# Designing a nanobody against an NTF2 fold immunity protein

The target is an NTF2 fold immunity protein from Bacteroidota, possibly a single domain of it.

Target sequence: MSKKETLVNPNPEIDGYISNAETAIKIAEAVWLPIYGEGIYNKKPFKAELKDSIWVVEGTVSPDKLGGAPYLRIQKKDGKILEVTHFQ

Starting nanobody, numbered sequentially rather than by an antibody scheme: QVQLQESGGGLVQPGGSLRLSCIASGRIDDSWVLGWFRQVPGKERTFVSGIFWRNGIAYYVNSVKGRFTISRDRAKNTVYLQMNSLKPEDTAVYYCAANDLDTDEQYWGQGTQVTVSS

Modelled complex:
């Protein structure tokens, strides 16, 4: 995050509740952490891409390390979690 | 501080099965992932399967999904790889690995040869 500024989402019913990548990543971390533990932070950077109103959030694989990388798909509009898994 | 000892490799015909075992000496805690890599001579070592020690969640490289099953026995500090429907492409040296996610340090076994040939 750059300087501490509030993420402003004034029209969530129009723009969706998960309006930017930073928010999608924060939600992904909150979902992953109780499942996979704090080791997910060895898999930074986390990135989010918006595809057809679905945020795809994933960590970074180190091919020679165990633990893979966490993965999440979540709807922009209402935060419905579509998929949570690990890939390598 | 963790040593890994593999066993269970061997020669098997296509379509056959083998079960690999890996015993860890040392403390394996809930921050660990154990698993398997494999290496064909002249190529890089590649991931096969892993299992989170905390909750037993397993994950696999796509080419072995449905054929290989990883499991663990917490009491014996042991991870297993059940390999079914083996193909010649599965021929490799299989290495057990263990990673402490708290430190990101990874440890390796010595490897066990699996050969799938008619």
């Amino acid at each position: 995050m750059s300087k501490k500024e509030t993420l402003v989402n004034p029209n969530p019913e129009i723009d969706g509740y998960i309006s930017n990548a930073e928010t999608a990543i924060k939600i992904a971390e909150a979902v992953w952490l109780p499942i996979y533990g704090e080791g997910i932070y060895n898999k930074k950077p986390f990135k989010a891409e918006l595809k057809d109103s679905i945020w795809v959030v994933e960590g970074t694989v180190s091919p020679d390390k165990l633990g893979g990388a966490p993965y999440l798909r979540i709807q922009k509009k209402d935060g419905k979690i579509l998929e949570v898994t690990h890939f390598q | 501080q963790v040593q890994l000892q593999e066993s269970g490799g061997g020669l098997v015909q296509p379509g056959g099965s083998l079960r690999l075992s890996c015993i860890a000496s040392g403390r394996i805690d809930d921050s660990w992932v154990l698993g398997w890599f494999r290496q064909v001579p002249g190529k890089e070592r590649t991931f096969v399967s892993g299992i989170f020690w905390r909750n037993g969640i397993a994950y696999y490289v796509n080419s072995v999904k449905g054929r290989f099953t990883i499991s663990r026995d917490r009491a014996k500090n042991t991870v297993y790889l059940q390999m079914n429907s083996l193909k010649p492409e599965d021929t490799a040296v299989y290495y057990c690995a263990a990673n402490d996610l708290d430190t990101d340090e990874q440890y390796w076994g010595q490897g066990t040869q699996v050969t799938v040939s008619s």

All structures and binding effects described here are computed predictions, not experimental measurements.

## Round 1: Gly50Glu

Gly50Glu, in the binder's CDR2, was predicted to be neutral. Glycine had only grazed target Leu66, whereas glutamate lay against target Gly67 and hydrogen-bonded to its backbone. Binder Tyr59 meanwhile lost its hold on the target's Gly67 and Gly68, so gain and loss may have cancelled. The starting design stayed.

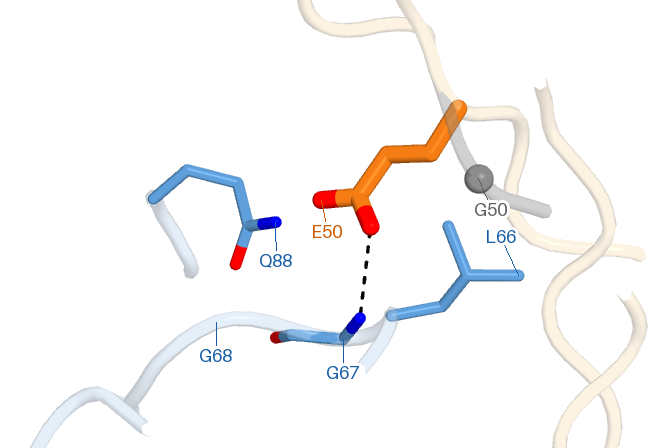
Gly50Glu beside target Leu66, Gly67, Gly68 and Gln88, with the old side chain gray, the new one orange and target residues blue. The close-ups each come from a single predicted structure, whose polar contacts are dashed; the text follows the consensus of the predictions, so the two can differ.

## Round 2: Tyr59Leu

With Tyr59Leu, also in CDR2, computed binding went up. Tyrosine had hydrogen-bonded to the backbone of target Gly67 and Gly68 and touched both, along with Gln88. Leucine instead rested against His86 on a target strand. A compact hydrophobic group may fit here well enough to outweigh the lost bonds. The edit was kept.

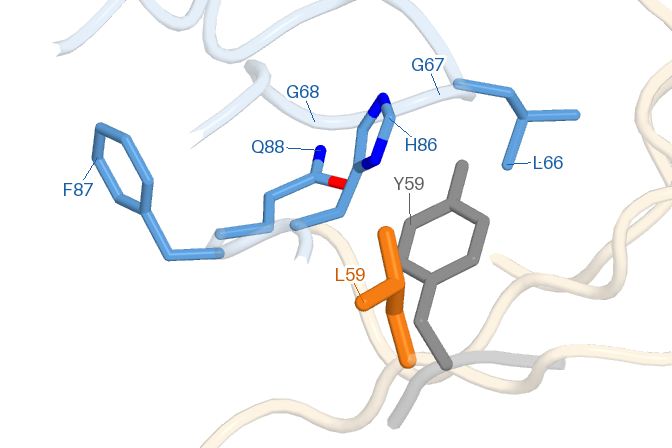
Tyr59Leu with target residues Leu66 to Gly68 and His86 to Gln88.

## Round 3: Gly50Glu

Gly50Glu, now alongside binder Leu59, was predicted to be deleterious and was dropped. Glutamate again replaced a faint touch on target Leu66 with contact and a hydrogen bond at the Gly67 backbone. The contacts do not explain why it fared worse this time.

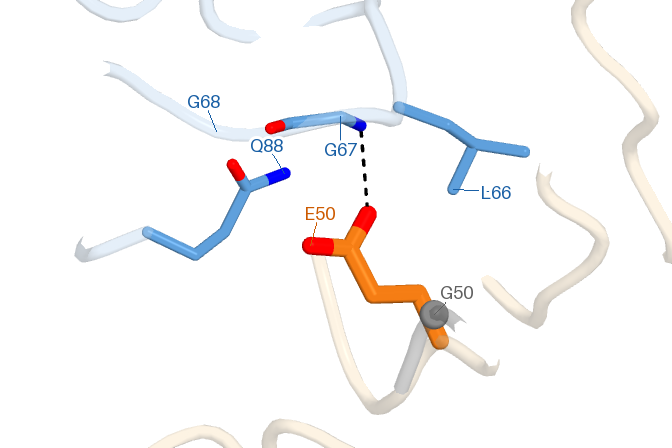
Gly50Glu near target Leu66, Gly67, Gly68 and Gln88.

## Round 4: Leu101Gly

Leu101Gly, in CDR3, raised computed binding. The backbone hydrogen bond to Asn42, in a target helix, survived, as it needs no side chain. Elsewhere, binder Phe52 gained contact with target Tyr36, binder Asn55 bonded to the target's Ile35 backbone, and binder Leu59 reached target Gly67. Removing bulk may have let the nanobody settle more closely. This became the best design so far.

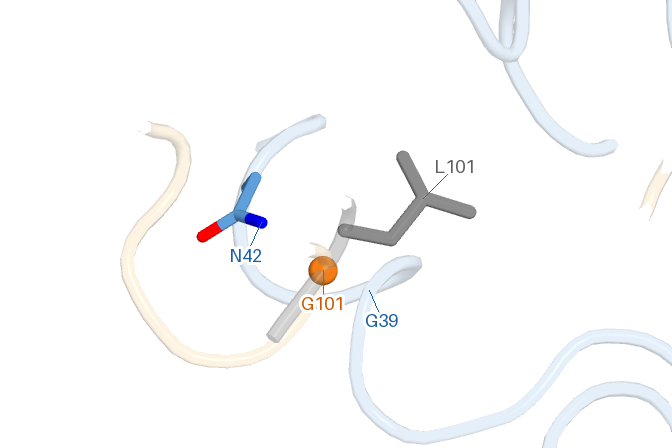
Leu101Gly beside target Gly39 and Asn42.

## Round 5: Gly50Glu + Ala58Thr

The CDR2 pair Gly50Glu + Ala58Thr was predicted to be beneficial, and both edits were carried forward. Where glycine had skimmed target Leu66, glutamate met the Gly67 backbone as before and now also hydrogen-bonded to His86 and Gln88. Thr58 brushed target His86, while alanine had made no lasting contact.

Binder Leu59 left target Gly67 and spread onto Phe87 and Gln88, and binder Phe37 lost target Lys65. Closer engagement of the target's C-terminal end may explain the gain, but neither edit can be credited alone.

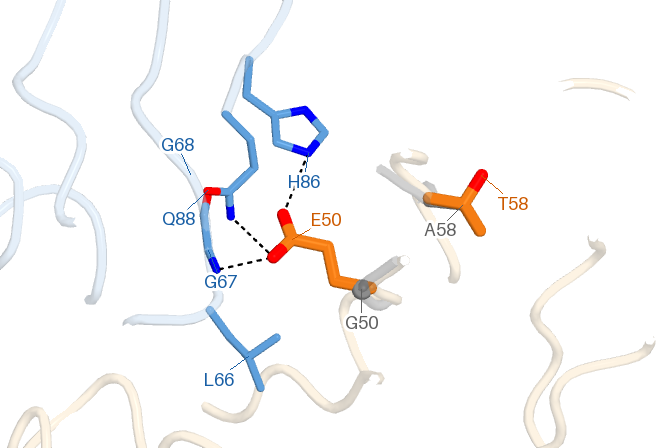
Gly50Glu + Ala58Thr with target Leu66 to Gly68, His86 and Gln88.

## Round 6: Leu59Arg + Asp104Ser

Computed binding fell sharply with Leu59Arg + Asp104Ser, in CDR2 and CDR3, and the pair was rejected. Arginine traded leucine's packing along target His86, Phe87 and Gln88 for hydrogen bonds to Thr85 and the His86 backbone. Serine retained contact with target Asn42 and the backbone bond to Lys65, but lost the salt bridge and packing with that lysine.

Binder Glu50 also lost its bonds to target His86 and Gln88, and binder Phe52 left target Tyr36. Either edit could be responsible.

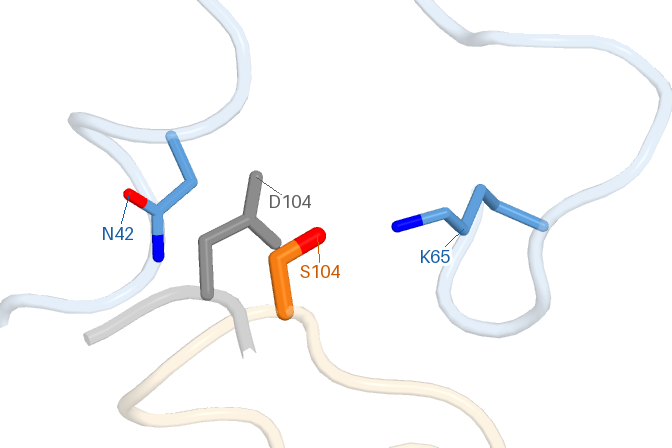
Asp104Ser beside target Asn42 and Lys65.

## Round 7: Leu59Gln + Gly101Thr

Leu59Gln + Gly101Thr lowered computed binding and was not kept. Glutamine touched target His86 and bonded to its backbone, but gave up Phe87 and Gln88. Threonine merely preserved glycine's backbone bond to target Asn42, while binder Asp104 stopped packing against target Lys65. Lost hydrophobic coverage, added CDR3 bulk or both may have been the cause.

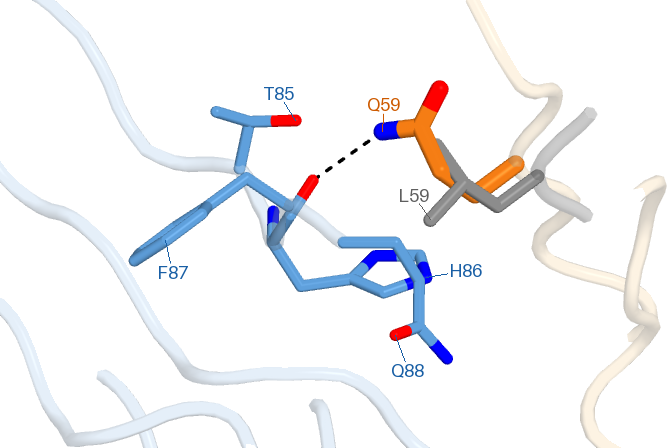
Leu59Gln with target Thr85, His86, Phe87 and Gln88.

## Round 8: Thr58Asp

Thr58Asp left computed binding about the same. Both side chains only brushed target His86, suggesting that this CDR2 position is peripheral enough to tolerate a charge. Threonine was retained.

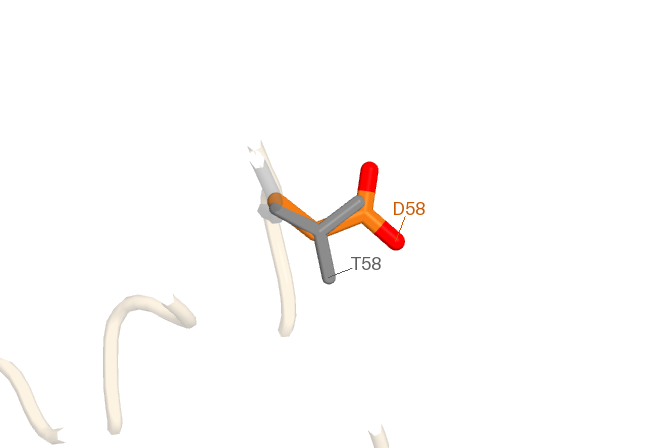
Thr58Asp, with no target residue close enough to be drawn.

## Round 9: Gly101Leu

Gly101Leu, restoring the original CDR3 residue, was predicted to be deleterious. Leucine kept the backbone bond to target Asn42 and added contact with Gly39, and binder Arg54 gained a bond to the target's Ile35 backbone. These additions do not explain the decline, but it agreed with round 4: glycine's small size or flexibility seems preferable beside this helix. Glycine stayed.

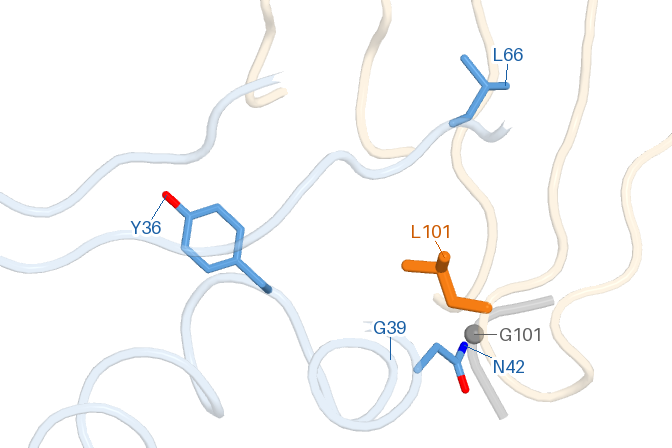
Gly101Leu among target Tyr36, Gly39, Asn42 and Leu66.

## Round 10: Asn99Arg

Asn99Arg, in CDR3, sent computed binding far down. Asparagine had rested against target Leu66. Arginine kept that contact, bonded to the Leu66 backbone and touched Lys65, but brought its positive charge close to target Lys43. Binder Asp104 also lost its packing against that same Lys65. Repulsion and crowding probably outweighed the new contacts, and the edit was discarded.

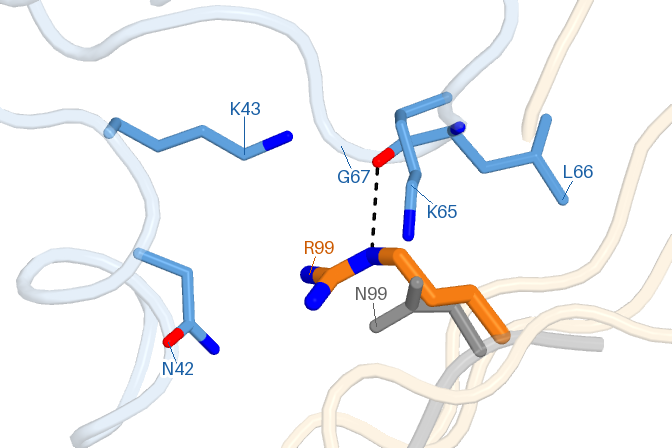
Asn99Arg with target Asn42, Lys43, Lys65, Leu66 and Gly67.

## Round 11: Glu50Asn

The predicted effect of Glu50Asn was neutral. The shorter asparagine still hydrogen-bonded to the backbone of target Gly67, but no longer lay against it or reached His86 and Gln88. Glutamate's extra bonds thus seemed to add little, a caution against crediting them for round 5. Glu50 remained in the best design so far.

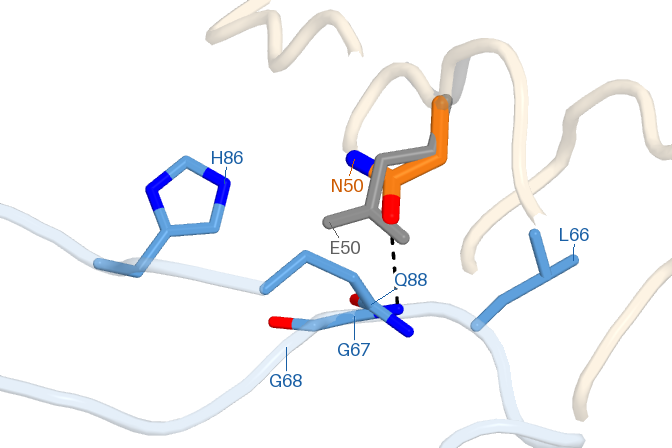
Glu50Asn near target Leu66 to Gly68, His86 and Gln88.

## Round 12: Ile57Thr + Asp100Ser

Computed binding went down with Ile57Thr + Asp100Ser, and neither edit was adopted. In CDR2, isoleucine had leaned on target Tyr36, while the smaller, more polar threonine only skimmed Tyr36 and His86. In CDR3, serine grazed target Asn42 where aspartate had made no stable contact. Lost hydrophobic packing is a plausible cause, though the edits were not separated.

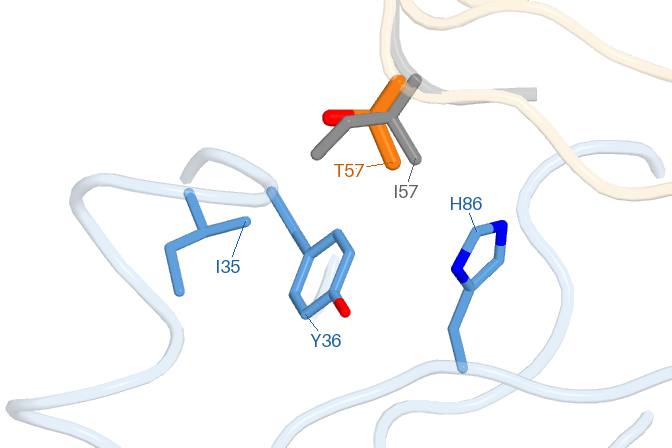
Ile57Thr beside target Ile35, Tyr36 and His86.

## Round 13: Phe52Val

Phe52Val, in CDR2, was predicted to be strongly deleterious. The aromatic ring had spanned target Tyr36, Gly67 and His86, linking a helix, a loop and a strand. Valine held none of them, and binder Glu50 lost its bond to target His86. Binder Phe37 regained target Lys65, but this apparently could not offset the gap left by the ring. Phenylalanine stayed.

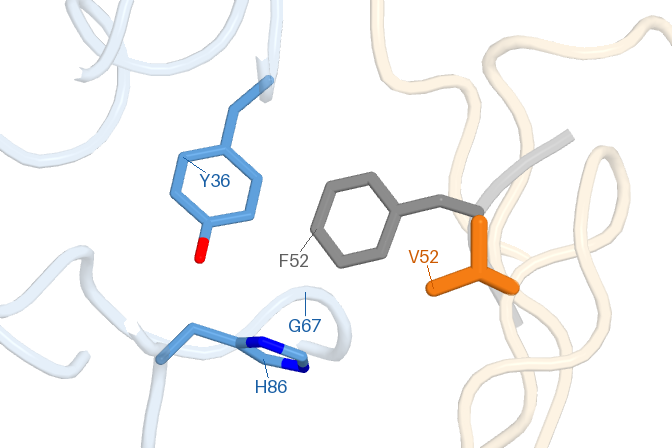
Phe52Val with target Tyr36, Gly67 and His86.

## Round 14: Gly35Ala

Gly35Ala, in CDR1, reduced computed binding and was set aside. The added methyl group turned a slight touch on target Leu66 into firm contact. Binder Gln106 also gained packing against that leucine, but framework Phe37 of the binder lost target Asp64. Glycine may leave room that the target loop needs to seat properly.

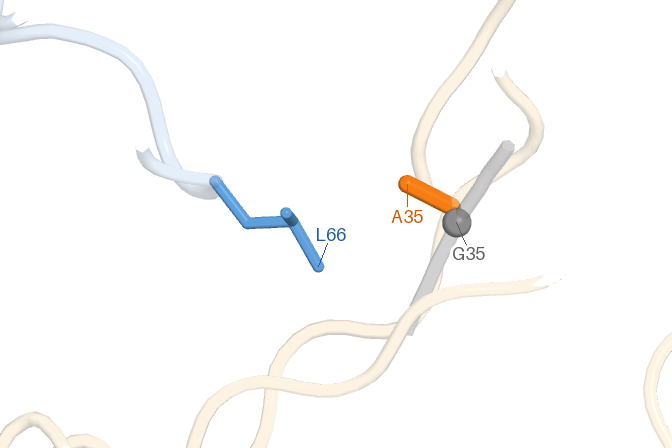
Gly35Ala next to target Leu66.

## Round 15: Asp104Lys

A large drop in computed binding followed Asp104Lys. The CDR3 aspartate had engaged target Lys65 through a salt bridge, a backbone hydrogen bond and packing. Lysine lost all of these and kept only the contact with target Asn42. Reversing the charge opposite a target lysine probably turned attraction into repulsion. The edit was rejected.

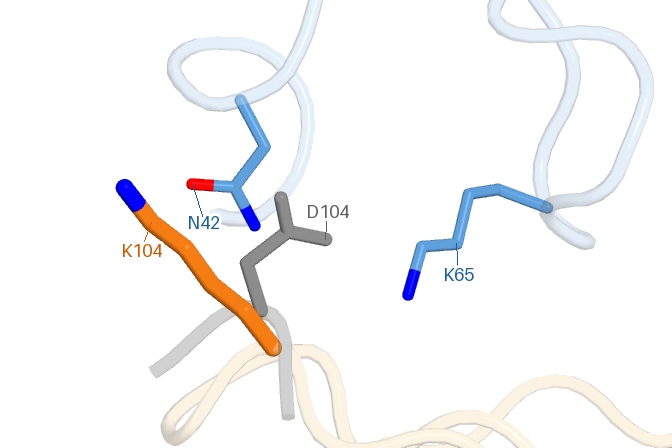
Asp104Lys beside target Asn42 and Lys65.

## Round 16: Asn99Leu + Gly101Leu

The CDR3 pair Asn99Leu + Gly101Leu was predicted to be highly deleterious and was dropped. Leu99 touched target Leu66, as asparagine had, and Leu101 again added target Gly39 while keeping its bond to Asn42. Binder Glu50 lost its bond to target Gln88, and binder Asp104 its packing against target Lys65. Gly101Leu alone had cost less, suggesting that Leu99 added a penalty, at least in this combination.

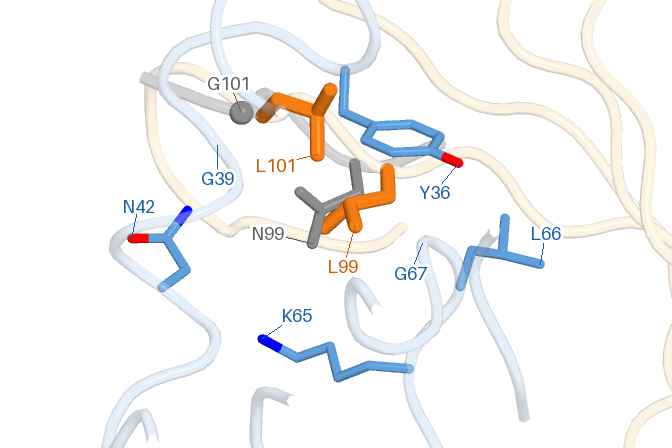
Asn99Leu + Gly101Leu with target Tyr36, Gly39, Asn42 and Lys65 to Gly67.

## Round 17: Asp104Gln

With Asp104Gln, computed binding declined, though less than with lysine. Glutamine kept the contact with target Asn42 and the backbone bond to Lys65, and added a hydrogen bond to Lys43. That apparently did not replace the lost salt bridge and packing with target Lys65, so aspartate stayed.

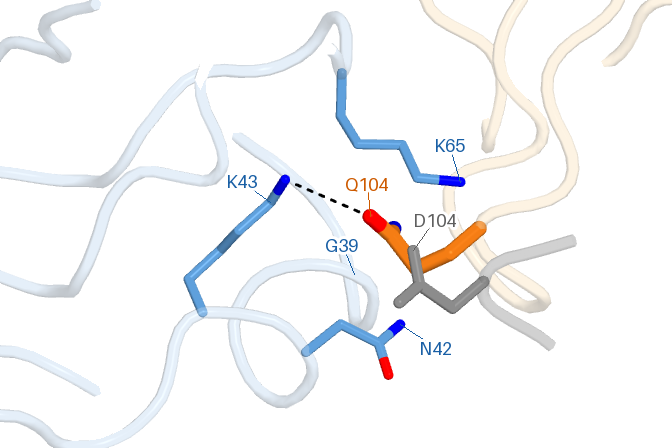
Asp104Gln among target Gly39, Asn42, Lys43 and Lys65.

## Round 18: Ile57Thr + Asp104Glu

Ile57Thr + Asp104Glu brought computed binding down steeply and was discarded. Threonine again loosened the contact with target Tyr36. Glutamate kept the Asn42 contact and the Lys65 backbone bond on the target, but its longer side chain formed a salt bridge with Lys43 instead of Lys65. Negative charge alone may therefore be insufficient, although the accompanying edit prevents a firm conclusion.

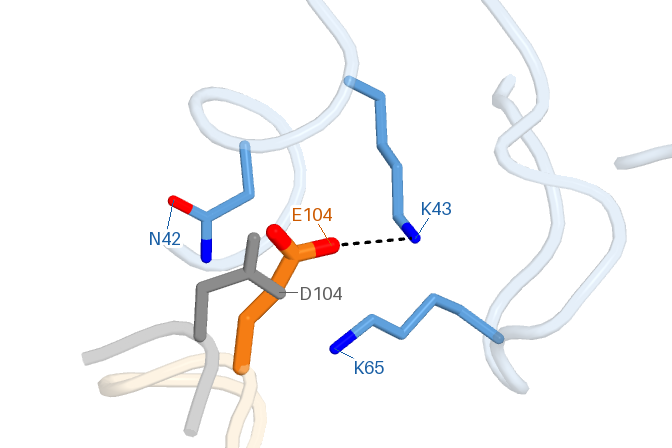
Asp104Glu with target Asn42, Lys43 and Lys65.

## Round 19: Asp100His

Asp100His was predicted to be neutral. Neither residue at this CDR3 position made lasting contact with the target, which probably explains the tolerance. The best design so far was unchanged.

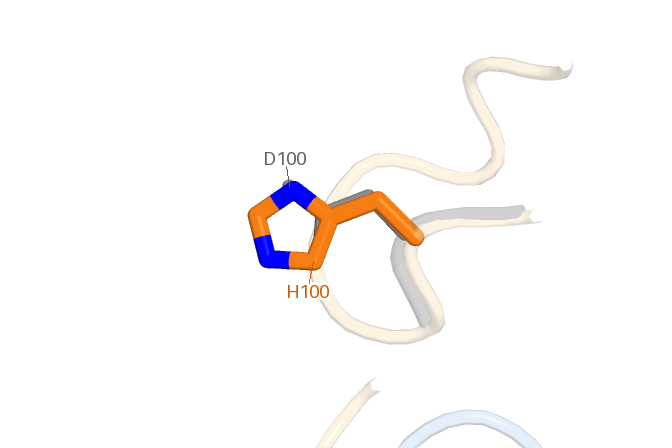
Asp100His, with no target residue near enough to be shown.

## The final design

The best design overall came from round 5 and carried Gly50Glu + Ala58Thr + Tyr59Leu + Leu101Gly. Its predicted binding was far better than that of the starting nanobody, and its interface was modelled with confidence.

Final sequence: QVQLQESGGGLVQPGGSLRLSCIASGRIDDSWVLGWFRQVPGKERTFVSEIFWRNGITLYVNSVKGRFTISRDRAKNTVYLQMNSLKPEDTAVYYCAANDGDTDEQYWGQGTQVTVSS

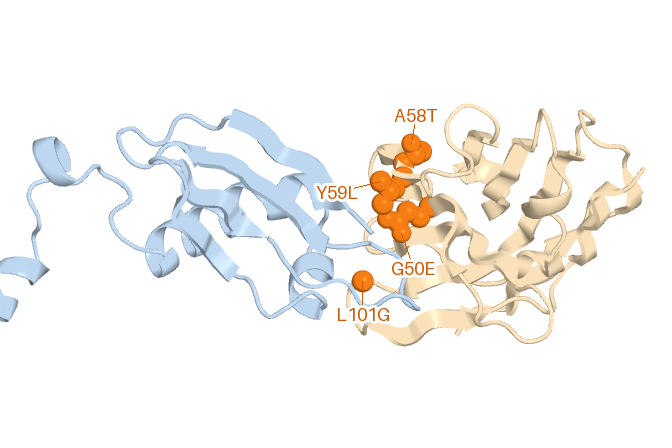
The final complex, with the target pale blue, the binder pale orange and the side chains that differ from the start as orange spheres.

## What this target wants from a binder

The predictions favor hydrophobic CDR2 side chains: a large ring at binder position 52 spanning target Tyr36, Gly67 and His86, and leucine at 59 along target His86 to Gln88. Isoleucine at 57, against target Tyr36, also appears useful, though it was replaced only in paired edits. Binder position 50 accepted glutamate or asparagine in the final background, but glutamate had not helped when added alone earlier.

In CDR3, the predictions favor aspartate at 104, paired with target Lys65, and glycine at 101, bonding through its backbone to target Asn42. Around target Leu66, they favor keeping binder Gly35 and Asn99. Binder Val33, Phe37, Phe47, Asn55, Ala97 and Gln106 also lined the interface but were never varied, while positions 58 and 100 tolerated the single edits tried.

The predictions argue against positive charge near the target's Lys43 and Lys65, added bulk at binder positions 35 and 101, and shrinking the ring at 52. Extra contacts alone were no guarantee of better computed binding.